The target is a MerR family regulatory protein from an unclassified Caudoviricetes virus, possibly a single domain of it.

Target sequence: MEKNSKTFVGTIEAARLTGLSPNTVRSYLRKKLFPAPEVVIDHGDGHRTFGWAADTVTEWRDARHKKK

Starting nanobody, numbered sequentially along the chain rather than by an antibody scheme: DVQLVESGGGLVQPGGSLRLSCAASGDTSSIIIMGWYRQAPGKQRELVATITFDGITYYADSVKGRFTISRDNAKNTVYLQMNSLRPEDTAVYYCNADLENPDEPARDYWGQGTLVTVSS

A model of the two together, with the target as the first chain:
Amino acid sequence: MEKNSKTFVGTIEAARLTGLSPNTVRSYLRKKLFPAPEVVIDHGDGHRTFGWAADTVTEWRDARHKKK
Amino acid sequence: DVQLVESGGGLVQPGGSLRLSCAASGDTSSIIIMGWYRQAPGKQRELVATITFDGITYYADSVKGRFTISRDNAKNTVYLQMNSLRPEDTAVYYCNADLENPDEPARDYWGQGTLVTVSS
């Protein structure tokens, strides 16, 4: 069993945690309106997968919901 | 389809202020982000400021503290208050809107641009 690995959520789980669609999260990220990824997995073919700590996403969500 | 109409550009002296407006019309219910880009002659278009429907904002470092983006959701209008203008702020300013699209990559809509000239 693996130990001390760190878990990051991808875009789909970030969308679920925030109540946004995955495409909305991608749009926010592109326009600098979503937290910068904490992890980038480079697949070597131009494709990249982004990751965030779950707390980063939920703290962003909670701060957003307190805005009026 | 969404149409974006900018206004408020013009000639201003250094240190002056201008307020840009961008009114969105058409099928506006899907707009999730509006914002401002600018393009000076011979340069790439650059992001200046963006705002989400619910008020989260971003500013380029070059304009922080001088420019303020705001929105009026009832009018589907965003504003850019530009204070302490400098000659390097001279550019065509473009309004941009991003629409939610669950099935496809997001698609940007652009206005025609409004010229801001900051010169003595």
């Amino acid at each position: 069993m693996e130990k001390n690995s760190k878990t990051f959520v991808g875009t789909i789980e970030a969308a679920r945690l925030t109540g946004l669609s995955p495409n909305t999260v991608r749009s926010y990220l592109r326009k600098k309106l979503f937290p910068a990824p904490e992890v980038v997995i480079d697949h070597g073919d131009g494709h990249r997968t982004f990751g965030w700590a779950a707390d980063t996403v939920t703290e962003w969500r909670d701060a957003r919901h307190k805005k009026k | 389809d969404v149409q974006l109409v900018e206004s408020g550009g013009g000639l201003v002296q250094p240190g002056g202020s201008l307020r840009l407006s961008c009114a969105a019309s058409g099928d506006t219910s899907s707009i999730i982000i509006m914002g401002w880009y600018r393009q000076a002659p011979g340069k790439q278009r650059e992001l200046v400021a963006t705002i989400t429907f619910d008020g989260i904002t971003y500013y380029a470092d070059s304009v922080k503290g001088r420019f303020t983006i705001s929105r009026d959701n009832a009018k589907n209008t965003v504003y850019l208050q530009m204070n302490s203008l400098r000659p390097e702020d001279t550019a065509v300013y473009y309004c941009n809107a991003d629409l939610e699209n669950p099935d496809e990559p997001a698609r940007d809509y652009w206005g025609q641009g409004t010229l801001v000239t900051v010169s003595s």

All structures and binding effects here are predictions, not measurements, and could be mistaken.

If we introduce I33E in the first trial, what we see is far looser predicted binding than for the template, our best design so far and at this point the starting nanobody. Binder I33, in CDR1, rests against target S27, Y28, K31 and L33, whereas the variant finds no reliable pose. Burying a carboxylate in this largely nonpolar patch probably costs more than the nearby lysine can repay. We keep I33.

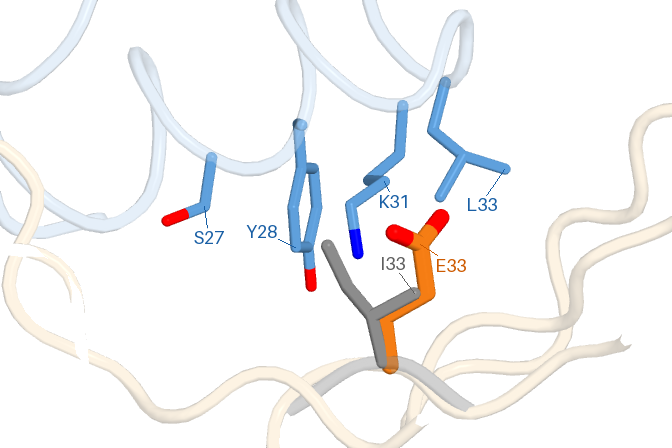
I33E laid onto the template's pose beside target S27, Y28, K31 and L33, with the old side chain gray, the new one orange and target residues blue. The close-ups each come from a single predicted structure, whose polar contacts are dashed; the text goes by what most predictions agree on, which may be fewer bonds.

T57V has essentially no effect on predicted binding. This CDR2 residue only grazes target L33, as threonine or as valine, so swapping a hydroxyl for a methyl has little to act on. T57 stays.

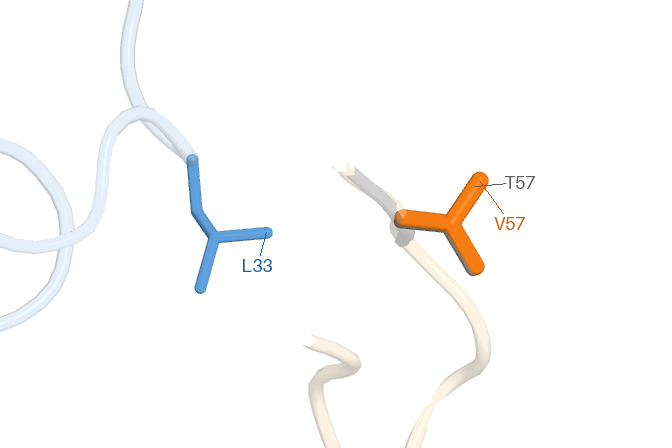
T57V beside target L33.

The computed effect of D54E on binding is neutral. Either acid at this CDR2 position forms a salt bridge with target R64, whose long, flexible side chain can presumably accommodate the extra methylene. The template keeps D54.

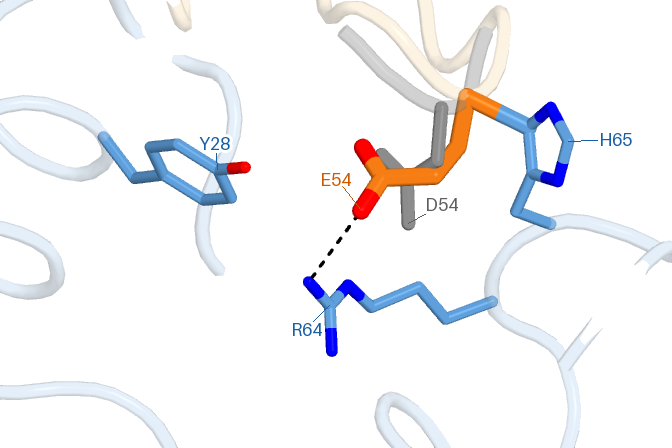
D54E with target Y28, R64 and H65.

Variant I56L behaves as an improved binder in the prediction. The isoleucine in CDR2 lies against target R64, while the leucine settles on target L33 and W60. Moving the branch one carbon farther from the backbone seems to let the side chain reach a better hydrophobic surface. L56 joins the template.

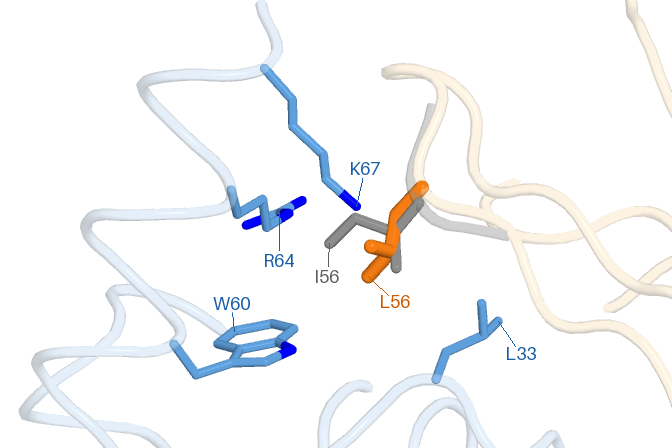
I56L with target L33, W60, R64 and K67.

With Y58S, we see looser predicted binding. The tyrosine in CDR2 leans on target K32; the serine still touches it, hydrogen-bonds to its backbone and also contacts target L33. Binder E100 gains hydrogen bonds to target S21 and T24 as well. However, binder Y37 loses its packing against target K31, and binder T50 its packing against target L33. In this setting the new polar contacts apparently do not make up for the lost packing, so Y58 stays.

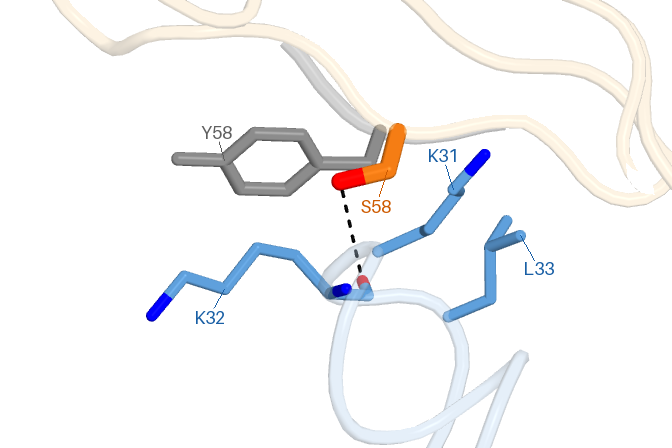
Y58S with target K31, K32 and L33.

D54Y/L56M/D108N is predicted to weaken binding greatly, and leaves no dependable pose. In the template, binder D54 pairs with target R64 and contacts target K68, L56 covers target L33 and W60, and D108 in CDR3 bridges to target R30 and K31. Removing two acids from so basic a surface is a plausible cause, though we cannot separate that from the methionine. None of the edits is kept.

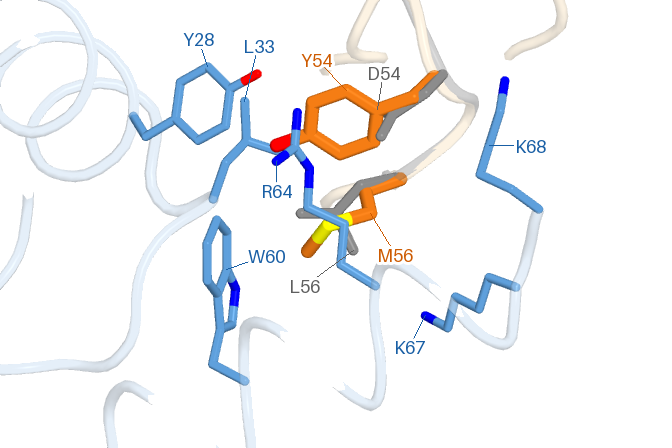
D54Y and L56M laid onto the template's pose, with target Y28, L33, W60, R64, K67 and K68.

The predicted effect of D98P is severely detrimental. Binder D98, in CDR3, forms salt bridges with both R30 and K31 of the target, and without it the complex cannot be modelled with confidence. Proline removes the charge and also constrains the backbone, and either could be responsible. We retain D98.

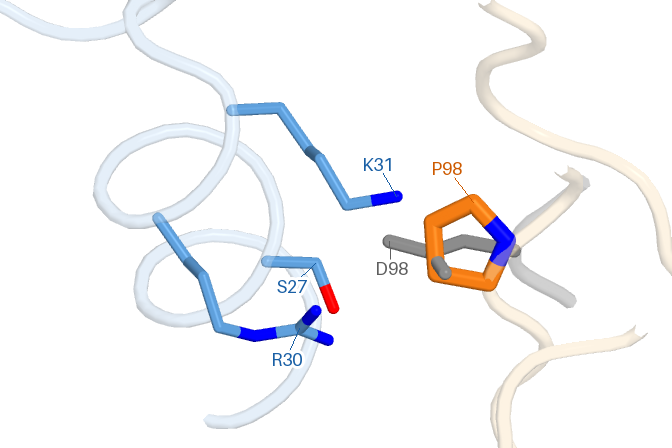
D98P laid onto the template's pose, with target S27, R30 and K31.

Variant L56I/Y58N/E104R behaves as a badly compromised binder in the model. No convincing pose emerges. The edits undo the earlier gain at binder position 56, remove the ring lying on target K32, and reverse the charge of a CDR3 residue whose backbone hydrogen-bonds to target N23. The starting design docks with I56, so that reversion alone is unlikely to explain the result, but the blame cannot be assigned further. The template is unchanged.

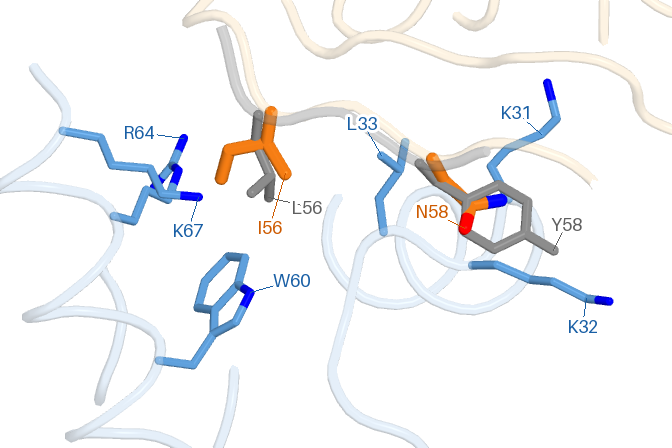
L56I and Y58N with target K31, K32, L33, W60, R64 and K67.

If we introduce D108E, the model gives tighter binding. The binder's aspartate bridges to target R30 and K31, whereas the glutamate here pairs with K31 alone. The longer side chain may meet the lysine with less strain, but the contacts themselves do not account for the gain. E108 is carried forward.

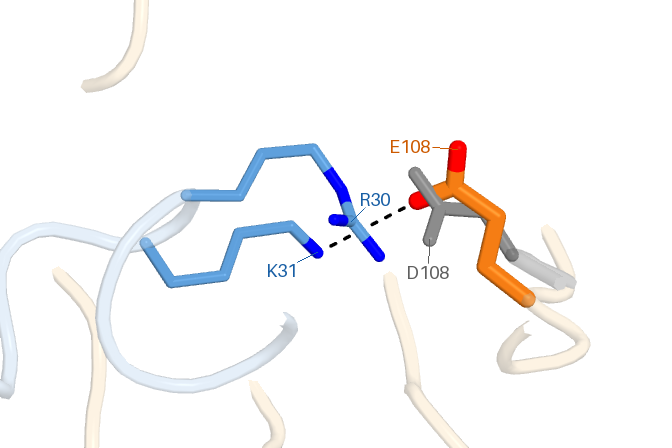
D108E with target R30 and K31.

T57Q leaves predicted binding about where it is. Despite its greater reach, glutamine only brushes target L33, just as threonine does, which suggests that this side chain lies at the margin of the interface. We keep T57.

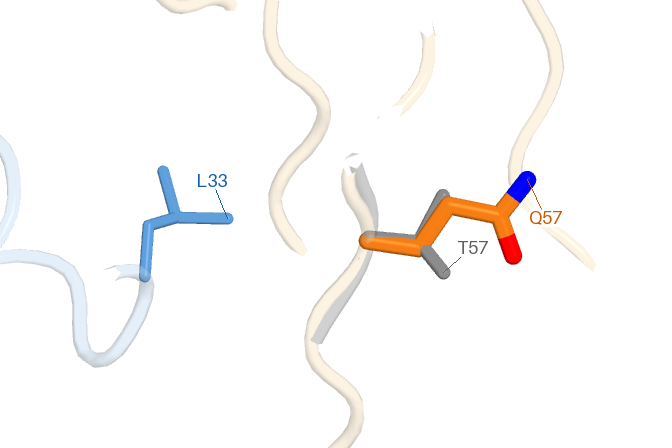
T57Q beside target L33.

The modelled effect of I33Q/L56I/P105Q is strongly detrimental, with no trustworthy pose. Binder P105, in CDR3, hardly meets target N23, but the other two edits disturb the hydrophobic contacts around target Y28, L33 and W60. A polar residue at binder position 33 is the natural suspect, given I33E, although this trial does not isolate it. All three edits are dropped.

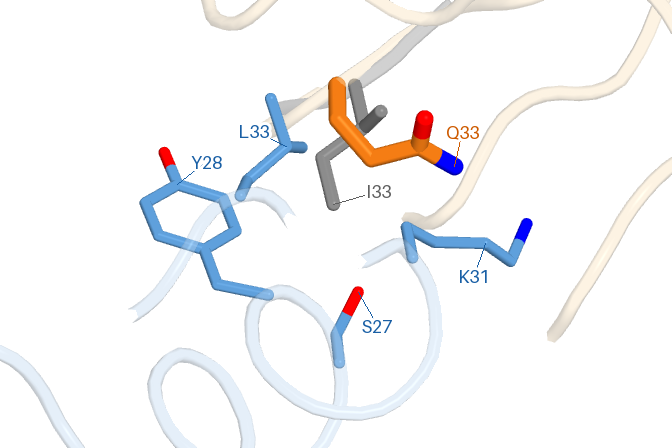
I33Q with target S27, Y28, K31 and L33.

Variant T50A/F53D/Y58S, with all three edits in CDR2, is predicted to be an improved binder. Binder T50 hydrogen-bonds to the backbone of target K31 and touches K31 and L33; alanine keeps only the L33 contact. Binder S58 now supplies a hydrogen bond to that backbone, while fitting against target K32 and L33. D53 skims target Y28, where F53 has no consistent contact.

Since Y58S alone is unfavorable, its companions evidently matter. Alanine may make room for the serine, and the added acid may suit the basic target. All three enter the template.

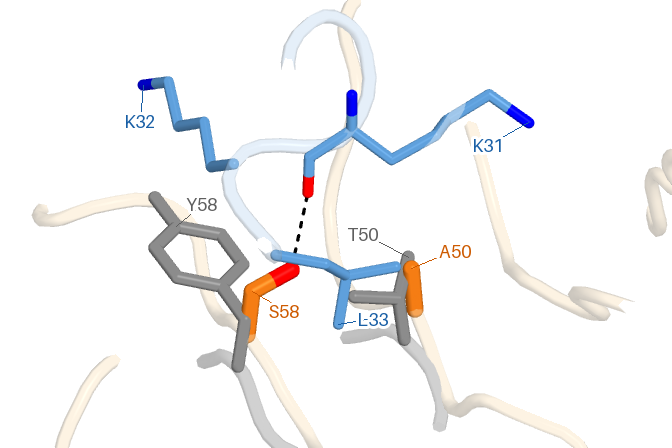
Y58S and T50A with target K31, K32 and L33.

With I32T/I33V/L56S/P105L, the prediction is much looser binding. Binder position 32, in CDR1, goes from packing against target T24 to glancing contacts with T24, S27 and Y28. Binder V33 holds target K31 and L33 but loses S27 and Y28, and S56 gives up W60 and scarcely reaches L33 and R64. Position 105 remains marginal. Binder D98 gains a hydrogen bond to target S27, but shrinking three hydrophobic side chains together probably costs far more. The template stands.

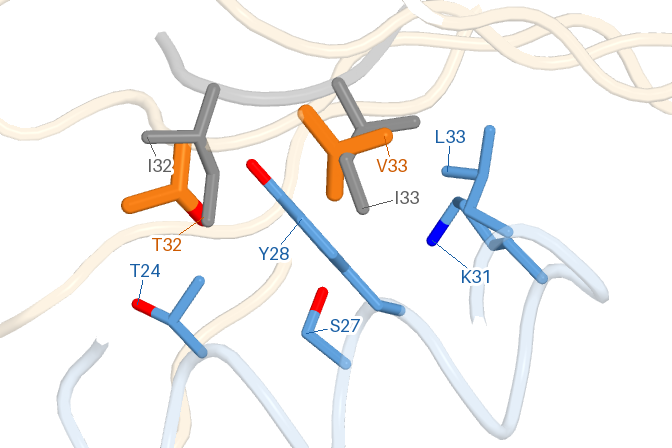
I33V and I32T with target T24, S27, Y28, K31 and L33.

R107K has no appreciable effect on computed binding. Neither side chain at this CDR3 position makes a persistent contact with the target, and the charge is the same. R107 stays.

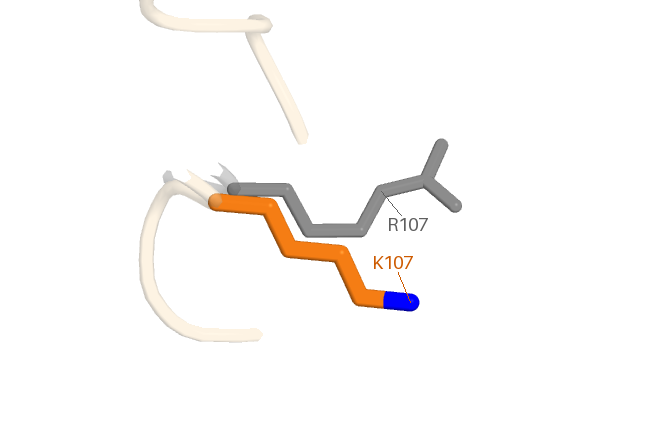
R107K, with no target residue close enough to be drawn.

The effect of A50T on predicted binding is detrimental. The restored threonine still touches target L33 and regains its hydrogen bond to the backbone of target K31, while binder S58 shifts from that backbone to the one of K32. Binder L47 gains contact with target K32, but E108 loses a salt bridge to target R30 that it makes in the current template.

This isolates position 50: alongside S58, alanine is preferred. Threonine and serine may compete for the same backbone partner, which would also fit the result for Y58S alone. We keep A50.

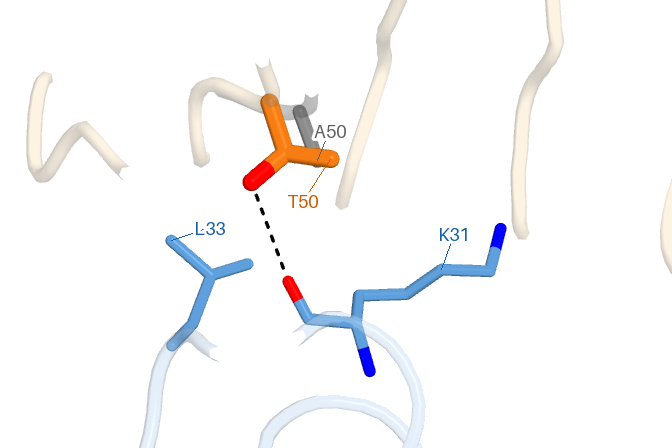
A50T with target K31 and L33.

Variant T57Q, now made on the updated template, is predicted to be an equivalent binder. Both residues again make only slight contact with target L33, so remodelling the neighboring side chains has apparently given this position no new role. T57 remains.

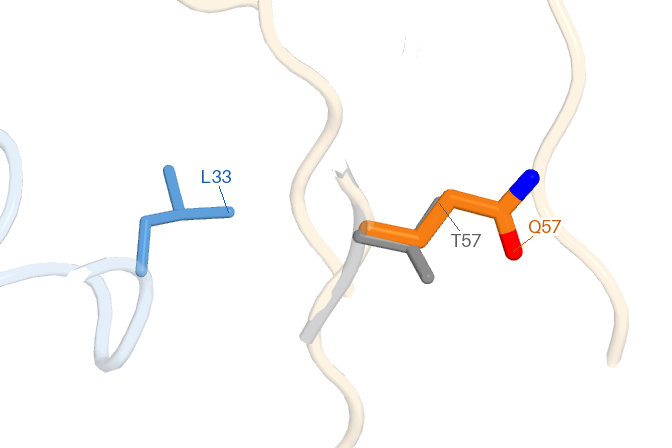
T57Q with target L33.

If we introduce S30R/E100Y/N101L/E104R, what we see is tighter predicted binding. Binder position 30, in CDR1, has no stable target contact before or after. In CDR3, Y100 lightly touches target S21 and T24, where E100 grazes only T24, and L101 loses the backbone hydrogen bond that N101 makes to target N23. R104 preserves its own backbone bond to N23, an interaction that needs no particular side chain. These contacts do not explain the improvement, and no one edit can be credited. All four are kept.

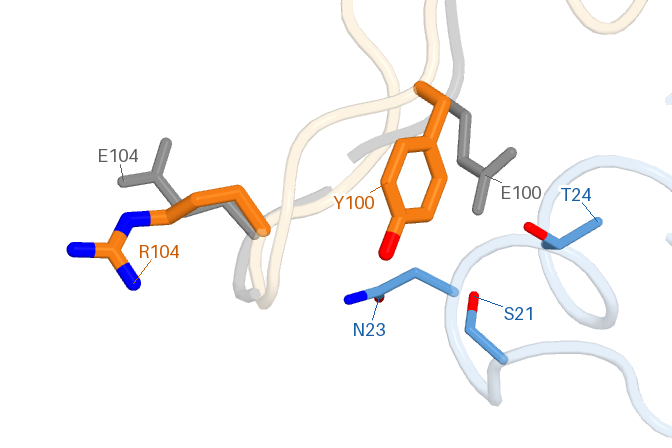
E104R and E100Y with target S21, N23 and T24.

This is the best design of the run, with a confidently modelled interface and far better predicted binding than the start. It carries S30R/T50A/F53D/I56L/Y58S/E100Y/N101L/E104R/D108E.

Final sequence: DVQLVESGGGLVQPGGSLRLSCAASGDTSRIIIMGWYRQAPGKQRELVAAITDDGLTSYADSVKGRFTISRDNAKNTVYLQMNSLRPEDTAVYYCNADLYLPDRPAREYWGQGTLVTVSS

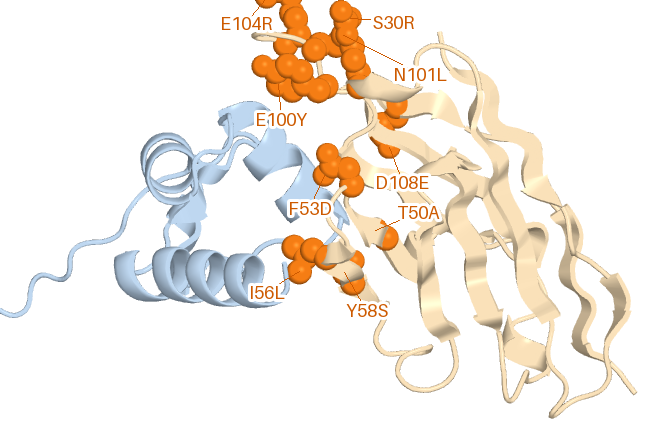
The final complex, with the target pale blue, the binder pale orange and side chains that differ from the start as orange spheres.

The predictions favor a binder that covers the target's Y28, L33 and W60 with well-fitted hydrophobic side chains and meets the surrounding basic residues with acids. That means isoleucine at binder position 33 and leucine at 56, supported by T52 against target Y28 and L33 and by framework Y37 and L47 against the target's K31 and K32. Binder D98 pairs with target R30 and K31, and N96 hydrogen-bonds to K31. Glutamate is preferred at 108, also facing K31, while either acid serves at 54, facing target R64.

Binder positions 50 and 58 are best chosen together, with alanine beside a serine that bonds to the backbone of target K31. Position 104 holds target N23 through its backbone, and positions 57 and 107 tolerate the substitutions tried without benefit. The models argue against a charged or polar residue at binder position 33, proline at 98, threonine at 50 alongside S58, and combinations that shrink the hydrophobic contacts or remove the acids facing the target's basic residues.